# Tuning a minibinder against a Hexamita inflata leucine-rich repeat protein

The target was a leucine-rich repeat domain superfamily protein from Hexamita inflata.

Target sequence: MKSNLPSQEQKNISDITNQSGAPETLYNLSEYDKSMIEKYQNQIKDGKLTIYDSLDLKSLDFIRLLNLNKLVLKQCQQIIPKLESSTIKKLEVTDCKIYSVKDFQLKNLEVLDIWNNSEYLKSNTLVWEILQFQKLKKLLLYYWKYDLSSLSQMTRLTKLGLIKCNLHSTEALRPLINLEELCLNCNEEIDILTLQYLSNLTYLSSIQCNLVKQILGCSQTIVETERIIYI

Starting minibinder: GGPDILADDDVAIFRWTLGDIEALGLTLPDAFRRSLRSALRLYGLSSIADFDEPAIPVWLDDDDDDDDLIFFYFFPREEFRR

Co-folded model of the target and the binder:
């Protein structure tokens, strides 16, 4: 029985083509891609799709056809070697098998948030690969224990979070003159002296950071070292 | 829904979006209490007093959507760490 038959979806494929602007690619969709579009098309809300699926997710090629603004991937147990979208501005990854983003063709990406267990991120080239995202303005990394020196080249960043990254110095952040907001929570014994050169910085969170040689040089920056909210 | 959780011996970090809190019909204090109960279970502890300085930094609205990030940090006191 035809719930996802190509002949019926060929009529609907012309509608998808008008949305994506890539008609030849749509005519050659695999049955897997068609089934994934049918499964997820009605789960998109305000341009956002969340994929919780740890099951047989074999490919994300269909994502290029969904016109998403934001994609959230949670607990995807299959290796995700590539991803393409001309529309995604925000990507969030939680506990997924991503070893590299070199084949992520996300030309409009502005926000990248990687909430991953470090056992999946065993290569120190990932931060270097993030440099490909020329529009990136916000980066959140959690429990990242590898080299962060490539951050110094991400000069378009306005918002940066490095939470529990075993960071001991902010020297790599010195060139990031456009930073407005910085979170360094849980980086014990961090030297923040170089942050005095970040004249656009208006917010700094440094909860549970034993700030080595902390000084008042950041006088125009709101510094939040501890906050207890009574509830 | 529900929070994203990362924890080790030194800290349990709970991350919510405002949208997820609202979708579950929770208030911010409800989300905090759920996170606290979970943190207590993770460490085998019985009271909020067993944590150092619990903190709730609100990291910054994303100006173009309503996915504000709300974090709860739970640091077990040194005498309770393994």

All structures and outcomes here were computed, so any statement about binding is a prediction untested by experiment.

## The binder's strands and second helix

The first mutant was R15W+F32E+L60R. The binder's Arg15 had formed salt bridges with the target's Glu92 and Asp113 and lain against Trp115 and Tyr142, hydrogen bonding to the latter. Binder Phe32 had rested on target Ile231, while binder Leu60 grazed target Glu181 and Tyr203.

It ranked far lower than the start, and no reliable placement on the target emerged. Tryptophan cannot replace arginine's salt bridges, and glutamate is a poor partner for isoleucine, but the blame could not be assigned to any one mutation.

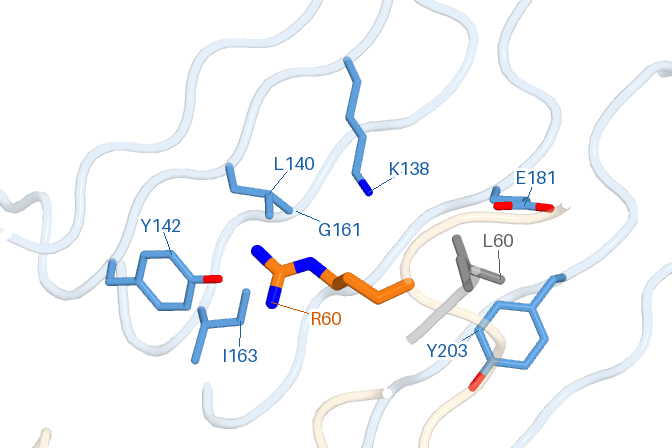
L60R overlaid on the starting pose near target Leu140, Glu181 and Tyr203, with the old side chain gray, the new one orange and target residues blue. Only one of the repeated predictions is pictured each time, with dashes for its possible hydrogen bonds; the text follows the consensus of the predictions, so the two can differ.

Next came L6I+R33E+F75R. In the binder, Leu6 had sat against the target's Trp115, Tyr142 and Tyr143, Arg33 had no lasting contact, and the loop residue Phe75 had covered target Cys186, Ile207 and Gln208.

This combination was predicted to improve binding and became the current lead. Ile6 stayed against target Trp115 and Tyr143, Glu33 made no lasting contact, and Arg75 paired with target Glu188 while leaning on Gln208. Binder Asp61 also picked up target Lys90. The salt bridge to Glu188 was a plausible source of the gain, though it was not tested alone.

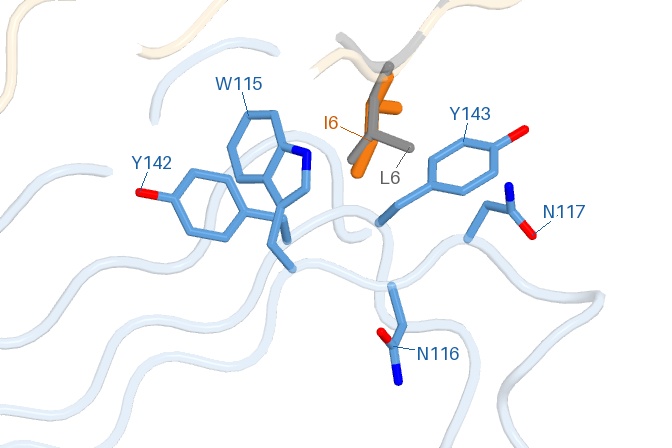
L6I beside target Trp115, Tyr142 and Tyr143.

L28K changed a single residue in the binder's second helix, a leucine that lay against target Ile231 in the current lead.

The result was a large predicted loss, with no dependable bound pose. A charged side chain probably suited this greasy contact poorly, and it may also have disturbed the binder's own fold.

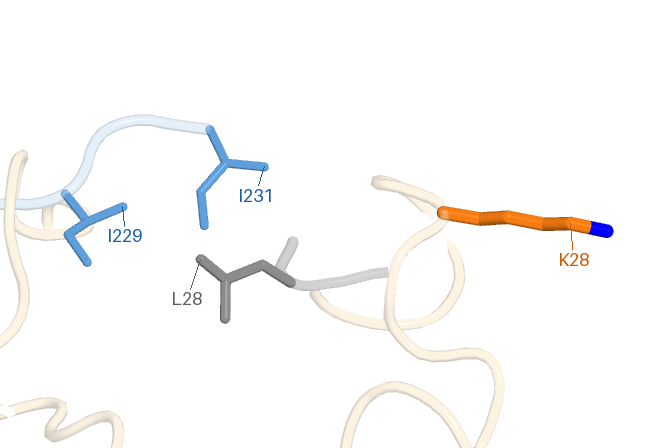
L28K overlaid on the current lead's pose, near target Ile229 and Ile231.

## The acidic loop and the first strand

L28R+E53Y+D62T+D64E altered the same leucine along with three loop residues. Binder Glu53 had only brushed target Tyr230, whereas binder Asp62 and Asp64 had formed salt bridges with target Lys159 and Lys48, respectively.

The mutant ranked far lower, and the binder shifted on the target. Tyr53 settled against target Gln208, but Arg28 found no stable partner and neither Thr62 nor Glu64 kept its salt bridge. This fitted the idea that position 28 disfavors a positive charge, although the lost loop contacts could have mattered too.

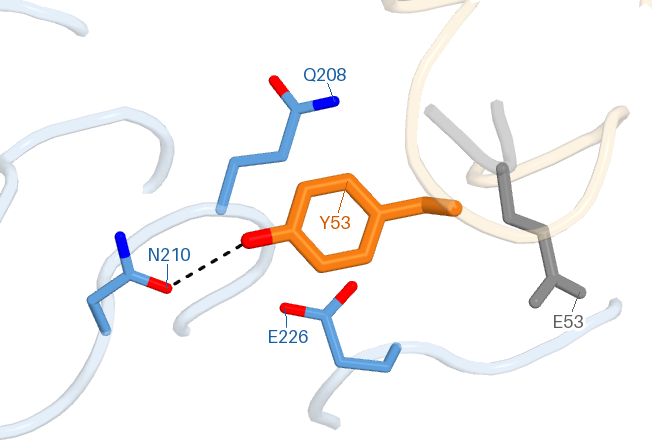
E53Y near target Gln208, Asn210 and Glu226, with the earlier binder overlaid on the new pose.

In I5M+D62T+R75Q, the binder gave up Ile5, which skimmed target Trp115, and the residues paired with target Lys159 and Glu188, Asp62 and Arg75.

Binding was predicted to be greatly impaired. Met5 remained peripheral, Thr62 lost touch with the target, and Gln75 hydrogen bonded to target Gln208 without engaging Glu188. Binder Asp64 also let go of target Lys48. Neutral polar side chains may have been weak substitutes for the charge pairs.

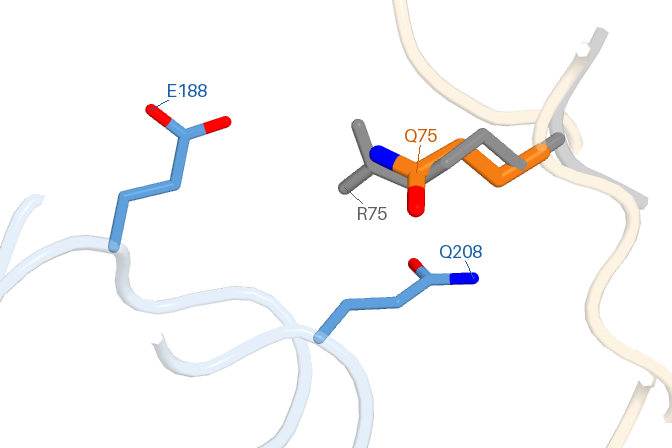
R75Q with target Glu188 and Gln208.

D4I+I6V+D64Y spanned the first strand and the acidic loop. Binder Asp4 had paired with target Lys74 and touched Trp115, though it sat near the like-charged Glu92. Binder Ile6 had lain on target Trp115 and Tyr143, and binder Asp64 had held target Lys48.

A large predicted loss followed. Ile4 rested on target Thr94 and Trp115, Val6 kept isoleucine's partners, and Tyr64 turned to target Asp46 and Asn69. The new contacts, including salt bridges made by other binder aspartates, apparently did not make up for what was removed.

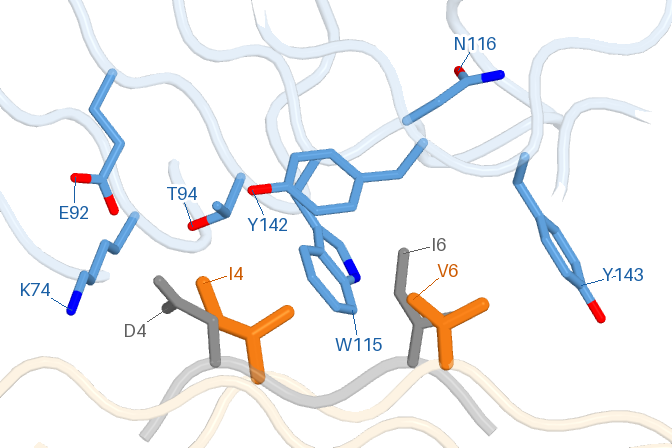
I6V and D4I among target Lys74, Glu92, Thr94, Trp115 and Tyr143.

I5M was then tried alone, replacing the first-strand isoleucine that had only slight contact with target Trp115.

It ranked lower than the current lead. Met5 was just as marginal, while binder Asp64 and Asp67 both lost their salt bridges to target Lys48. The local contacts did not explain this distant effect. Still, the result suggested that I5M had contributed to the larger loss of I5M+D62T+R75Q.

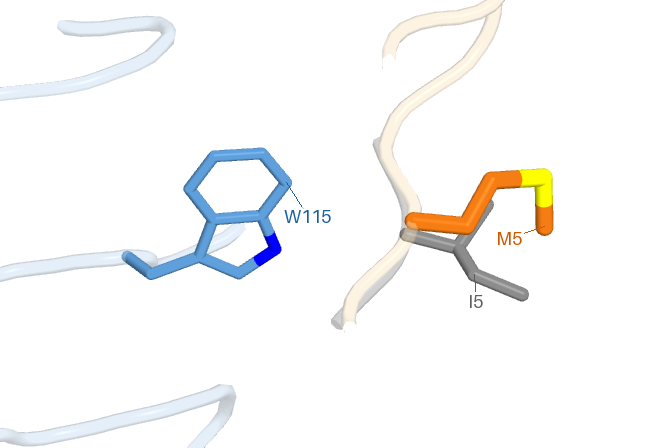
I5M next to target Trp115.

## The third strand and the target's central face

P57H replaced a proline in the binder's third strand that had rested on target Ile207.

This brought a predicted gain, and the mutant became the current lead. His57 kept Ile207, added target Cys183 and Ser205, and hydrogen bonded to target Asn185 and Tyr203. Histidine's ring can both fill space and make hydrogen bonds, which likely suited this partly polar patch. Removing proline may also have let the strand adopt a more regular shape.

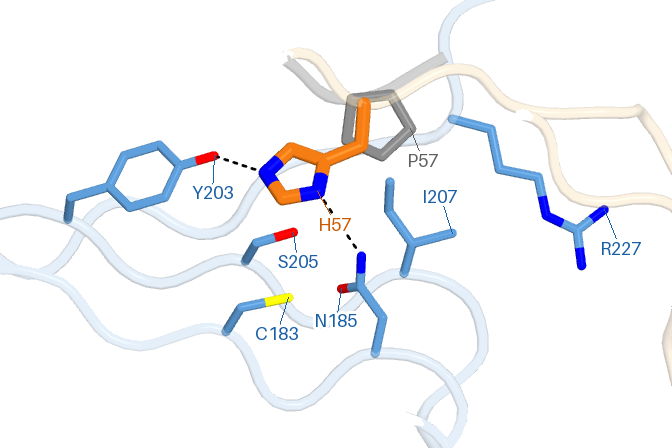
P57H among target Cys183, Asn185, Tyr203, Ser205 and Ile207.

D4G+R15Q+D61N neutralized three binder charges. Asp4 had been paired with target Lys74, Arg15 with target Glu92 and Asp113, and Asp61 with target Lys90.

The mutant ranked far below the current lead. Gln15 still touched target Trp115 and hydrogen bonded to Tyr142, but Gly4 and Asn61 hardly reached the target, and none of the three formed a salt bridge. Charge at these sites probably mattered, though their individual shares were unknown.

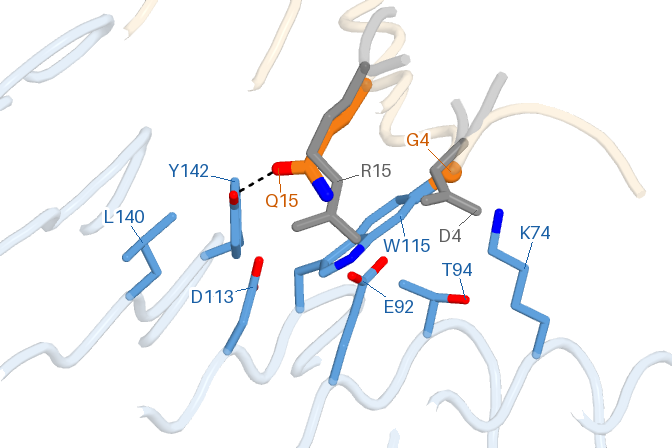
R15Q and D4G near target Lys74, Glu92, Asp113, Trp115 and Tyr142.

E53D+D66L+L69F changed more loosely engaged binder residues. Glu53 had grazed target Arg227, Asp66 had sat near the like-charged target Asp46, and Leu69 in the fourth strand had brushed target Asp113, Leu140 and Tyr142.

Predicted binding was essentially unchanged, so the current lead stayed. Leu66 nestled against target Val111, Lys138, Leu140 and Lys159, while Asp53 and Phe69 remained marginal. The new packing may have been offset by losses elsewhere, including the bridge from binder Asp61 to target Lys90.

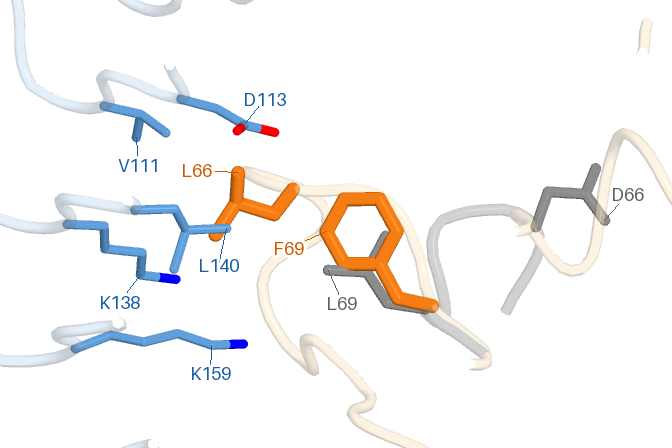
D66L and L69F near target Val111, Asp113, Lys138, Leu140 and Lys159, with the earlier binder overlaid on the new pose.

F71Y added a hydroxyl to a fourth-strand phenylalanine that lay against target Tyr142 and Ile163.

It ranked about level with the current lead and was not kept. Tyr71 hydrogen bonded to Tyr142 but no longer rested on Ile163, perhaps an even trade.

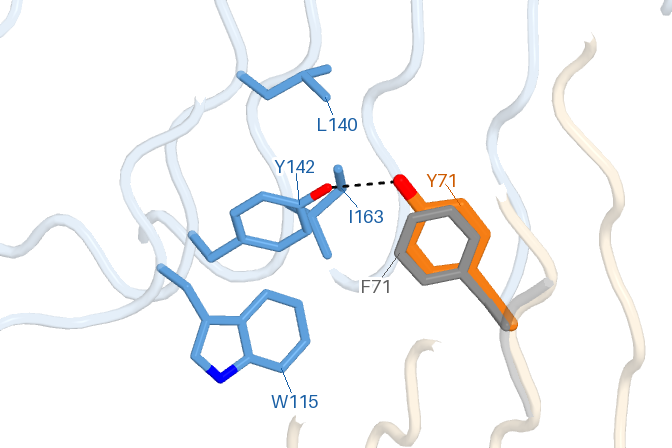
F71Y with target Tyr142 and Ile163.

## The loops flanking the third strand

I5T+D52N+P54E involved binder residues at the fringe. Ile5 had skimmed target Trp115, Asp52 had no consistent partner, and Pro54 had lightly touched target Arg227 and Ile228.

There was no clear predicted gain or loss, and the current lead remained. Asn52 hydrogen bonded to target Gln208, while Thr5 and Glu54 made only faint contact. Threonine, like isoleucine, branches close to the backbone and favors strands, which might explain why it seemed better tolerated than methionine.

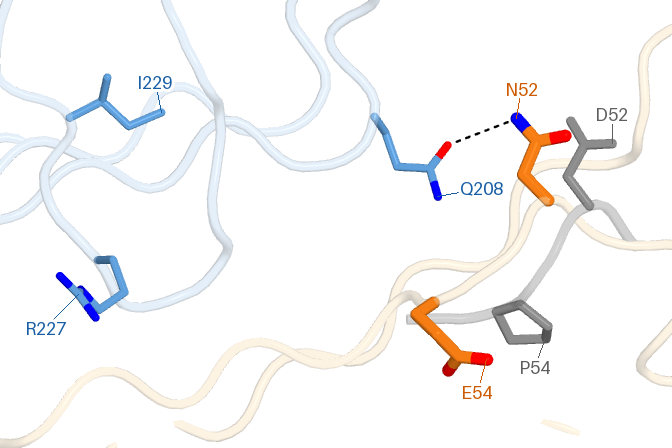
P54E and D52N near target Gln208, Arg227 and Ile229.

D8N+D61H+D63P+L69R came next. Binder Asp8 had paired with target Lys164 and touched Tyr143, binder Asp61 had paired with target Lys90, and binder Asp63 had sat close to target Glu110. Binder Leu69 had been at the edge of target Asp113, Leu140 and Tyr142.

Together they were predicted to impair binding severely. Asn8 hydrogen bonded to target Tyr143 but lost Lys164, and His61 and Pro63 made no lasting contacts. Arg69 reached target Glu92 and Asp113, yet also came near target Lys70 and Lys138. Swapping acids for neutral residues while adding a positive charge probably suited this lysine-rich surface badly.

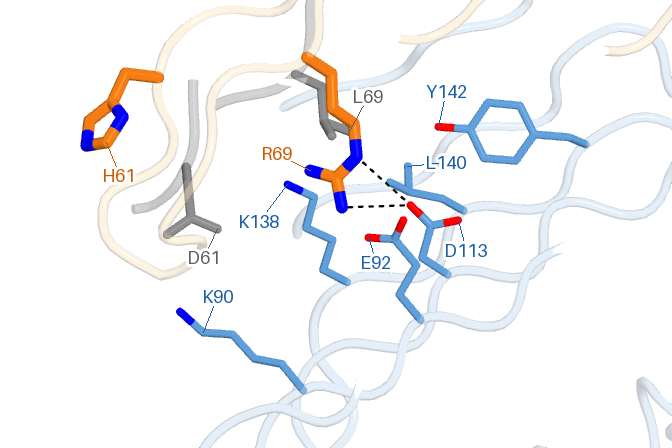
L69R and D61H near target Lys90, Glu92, Asp113, Lys138 and Leu140.

## Packing along the strands

V58I slightly enlarged a third-strand residue of the binder that had just grazed target Tyr203.

The ranking hardly moved, and the mutation was set aside. Ile58 was equally distant from Tyr203, so its extra methyl group apparently found little to do.

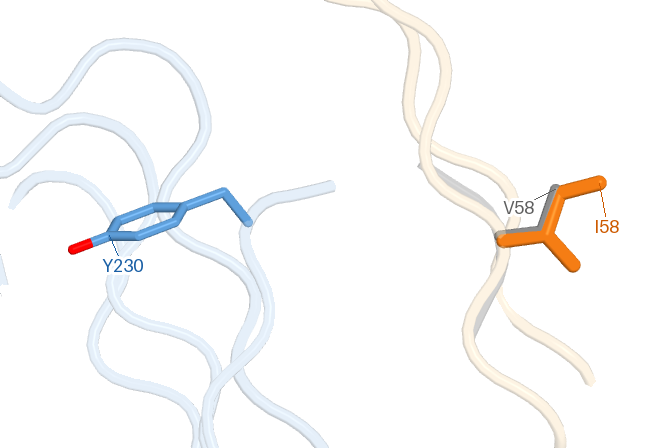
V58I near target Tyr230.

F32Y+A55D+W59T+D64E reached across the binder. Phe32 had no stable contact in the current lead, Ala55 lay on target Ile207, and Asp64 paired with target Lys48. Binder Trp59 had spread over target Lys138, Leu140, Leu160, Gly161 and Cys183 and hydrogen bonded to Glu181.

The predicted loss was large. Asp55 hydrogen bonded to target Gln208, but Tyr32, Thr59 and Glu64 held no consistent contacts. Threonine is far too small to cover the surface that tryptophan did, making W59T the likeliest cause, though it was not isolated.

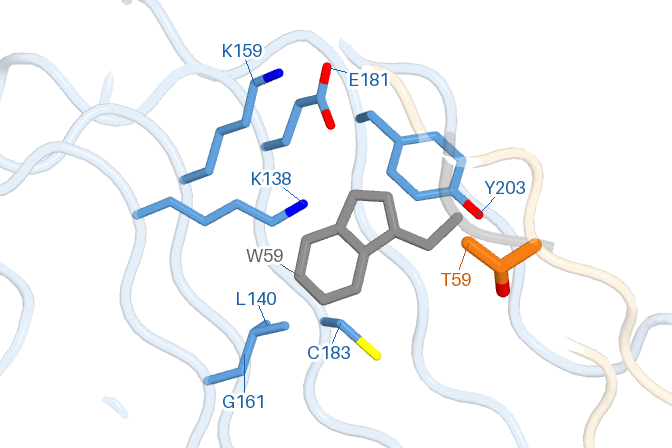
W59T over target Lys138, Leu140, Gly161, Glu181 and Cys183.

V11I+V58I+F71Y+F72Q combined two earlier mutations with two new ones. Binder Val11 had rested on target Lys164 and Cys186, Val58 had grazed target Tyr203, Phe71 had lain on target Tyr142 and Ile163, and Phe72 had no lasting contact.

This mutant ranked higher and became the current lead. Ile11 touched target Lys164 and Gln208, and Ile58 formed a backbone-to-backbone hydrogen bond with target Arg227. Tyr71 hydrogen bonded to target Tyr142 while retaining Ile163, and Gln72 stayed clear of the interface. Since V58I and F71Y had each been neutral alone, the gain presumably depended on V11I, F72Q or the combination.

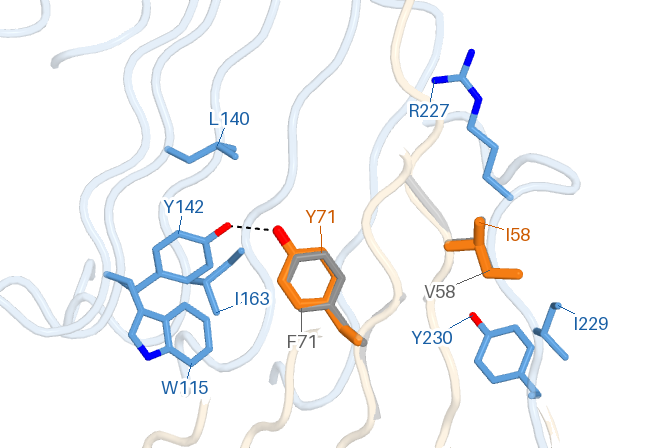
F71Y and V58I with target Tyr142, Ile163, Arg227 and Ile229.

## What the target wants from a binder

That mutant was the best overall and ranked far higher than the start, with a confidently predicted interface. It carried L6I+V11I+R33E+P57H+V58I+F71Y+F72Q+F75R.

Final sequence: GGPDIIADDDIAIFRWTLGDIEALGLTLPDAFERSLRSALRLYGLSSIADFDEPAIHIWLDDDDDDDDLIYQYFRPREEFRR

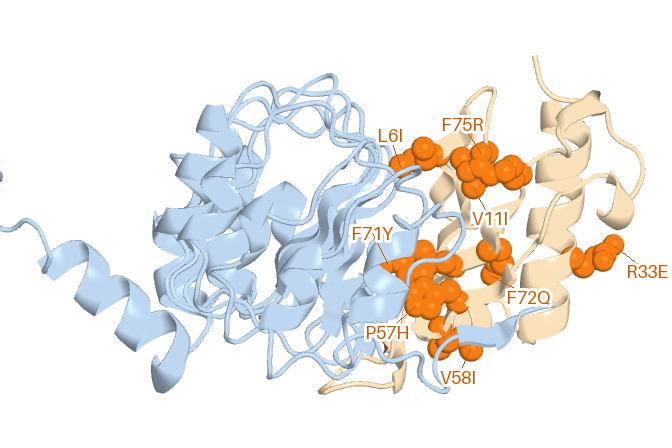
The final complex, with the target pale blue, the binder pale orange and side chains that differ from the start shown as orange spheres.

The predictions favored large or hydrophobic binder side chains across the target's central face: Ile6 on Trp115, Trp59 over Leu140 and Gly161, an aromatic ring at 71 against Tyr142 and Ile163, and Tyr73 by Asn185 and Cys186. Histidine at binder position 57, hydrogen bonding to target Asn185 and Tyr203, was the only gain traced to a single mutation. Beside it, the backbone of binder residues 56 and 58 paired with target Ile229 and Arg227.

Around this center, the predictions favored matched charges, although that evidence came from combined mutations. Binder Arg15 met target Glu92 and Asp113, and binder Arg75 met target Glu188. Binder aspartates 4, 8, 61, 62, 64 and 67 faced the target's lysines. Every mutant that lost the bridge from binder Asp64 to target Lys48 ranked lower, even when glutamate preserved the charge.

The clearest things to avoid in the binder were lysine at position 28 and methionine at position 5, each a predicted loss on its own. Shrinking Trp59, replacing Arg15 and removing several salt bridges at once all accompanied large predicted losses, whereas binder positions 52, 54, 58 and 66 appeared more forgiving.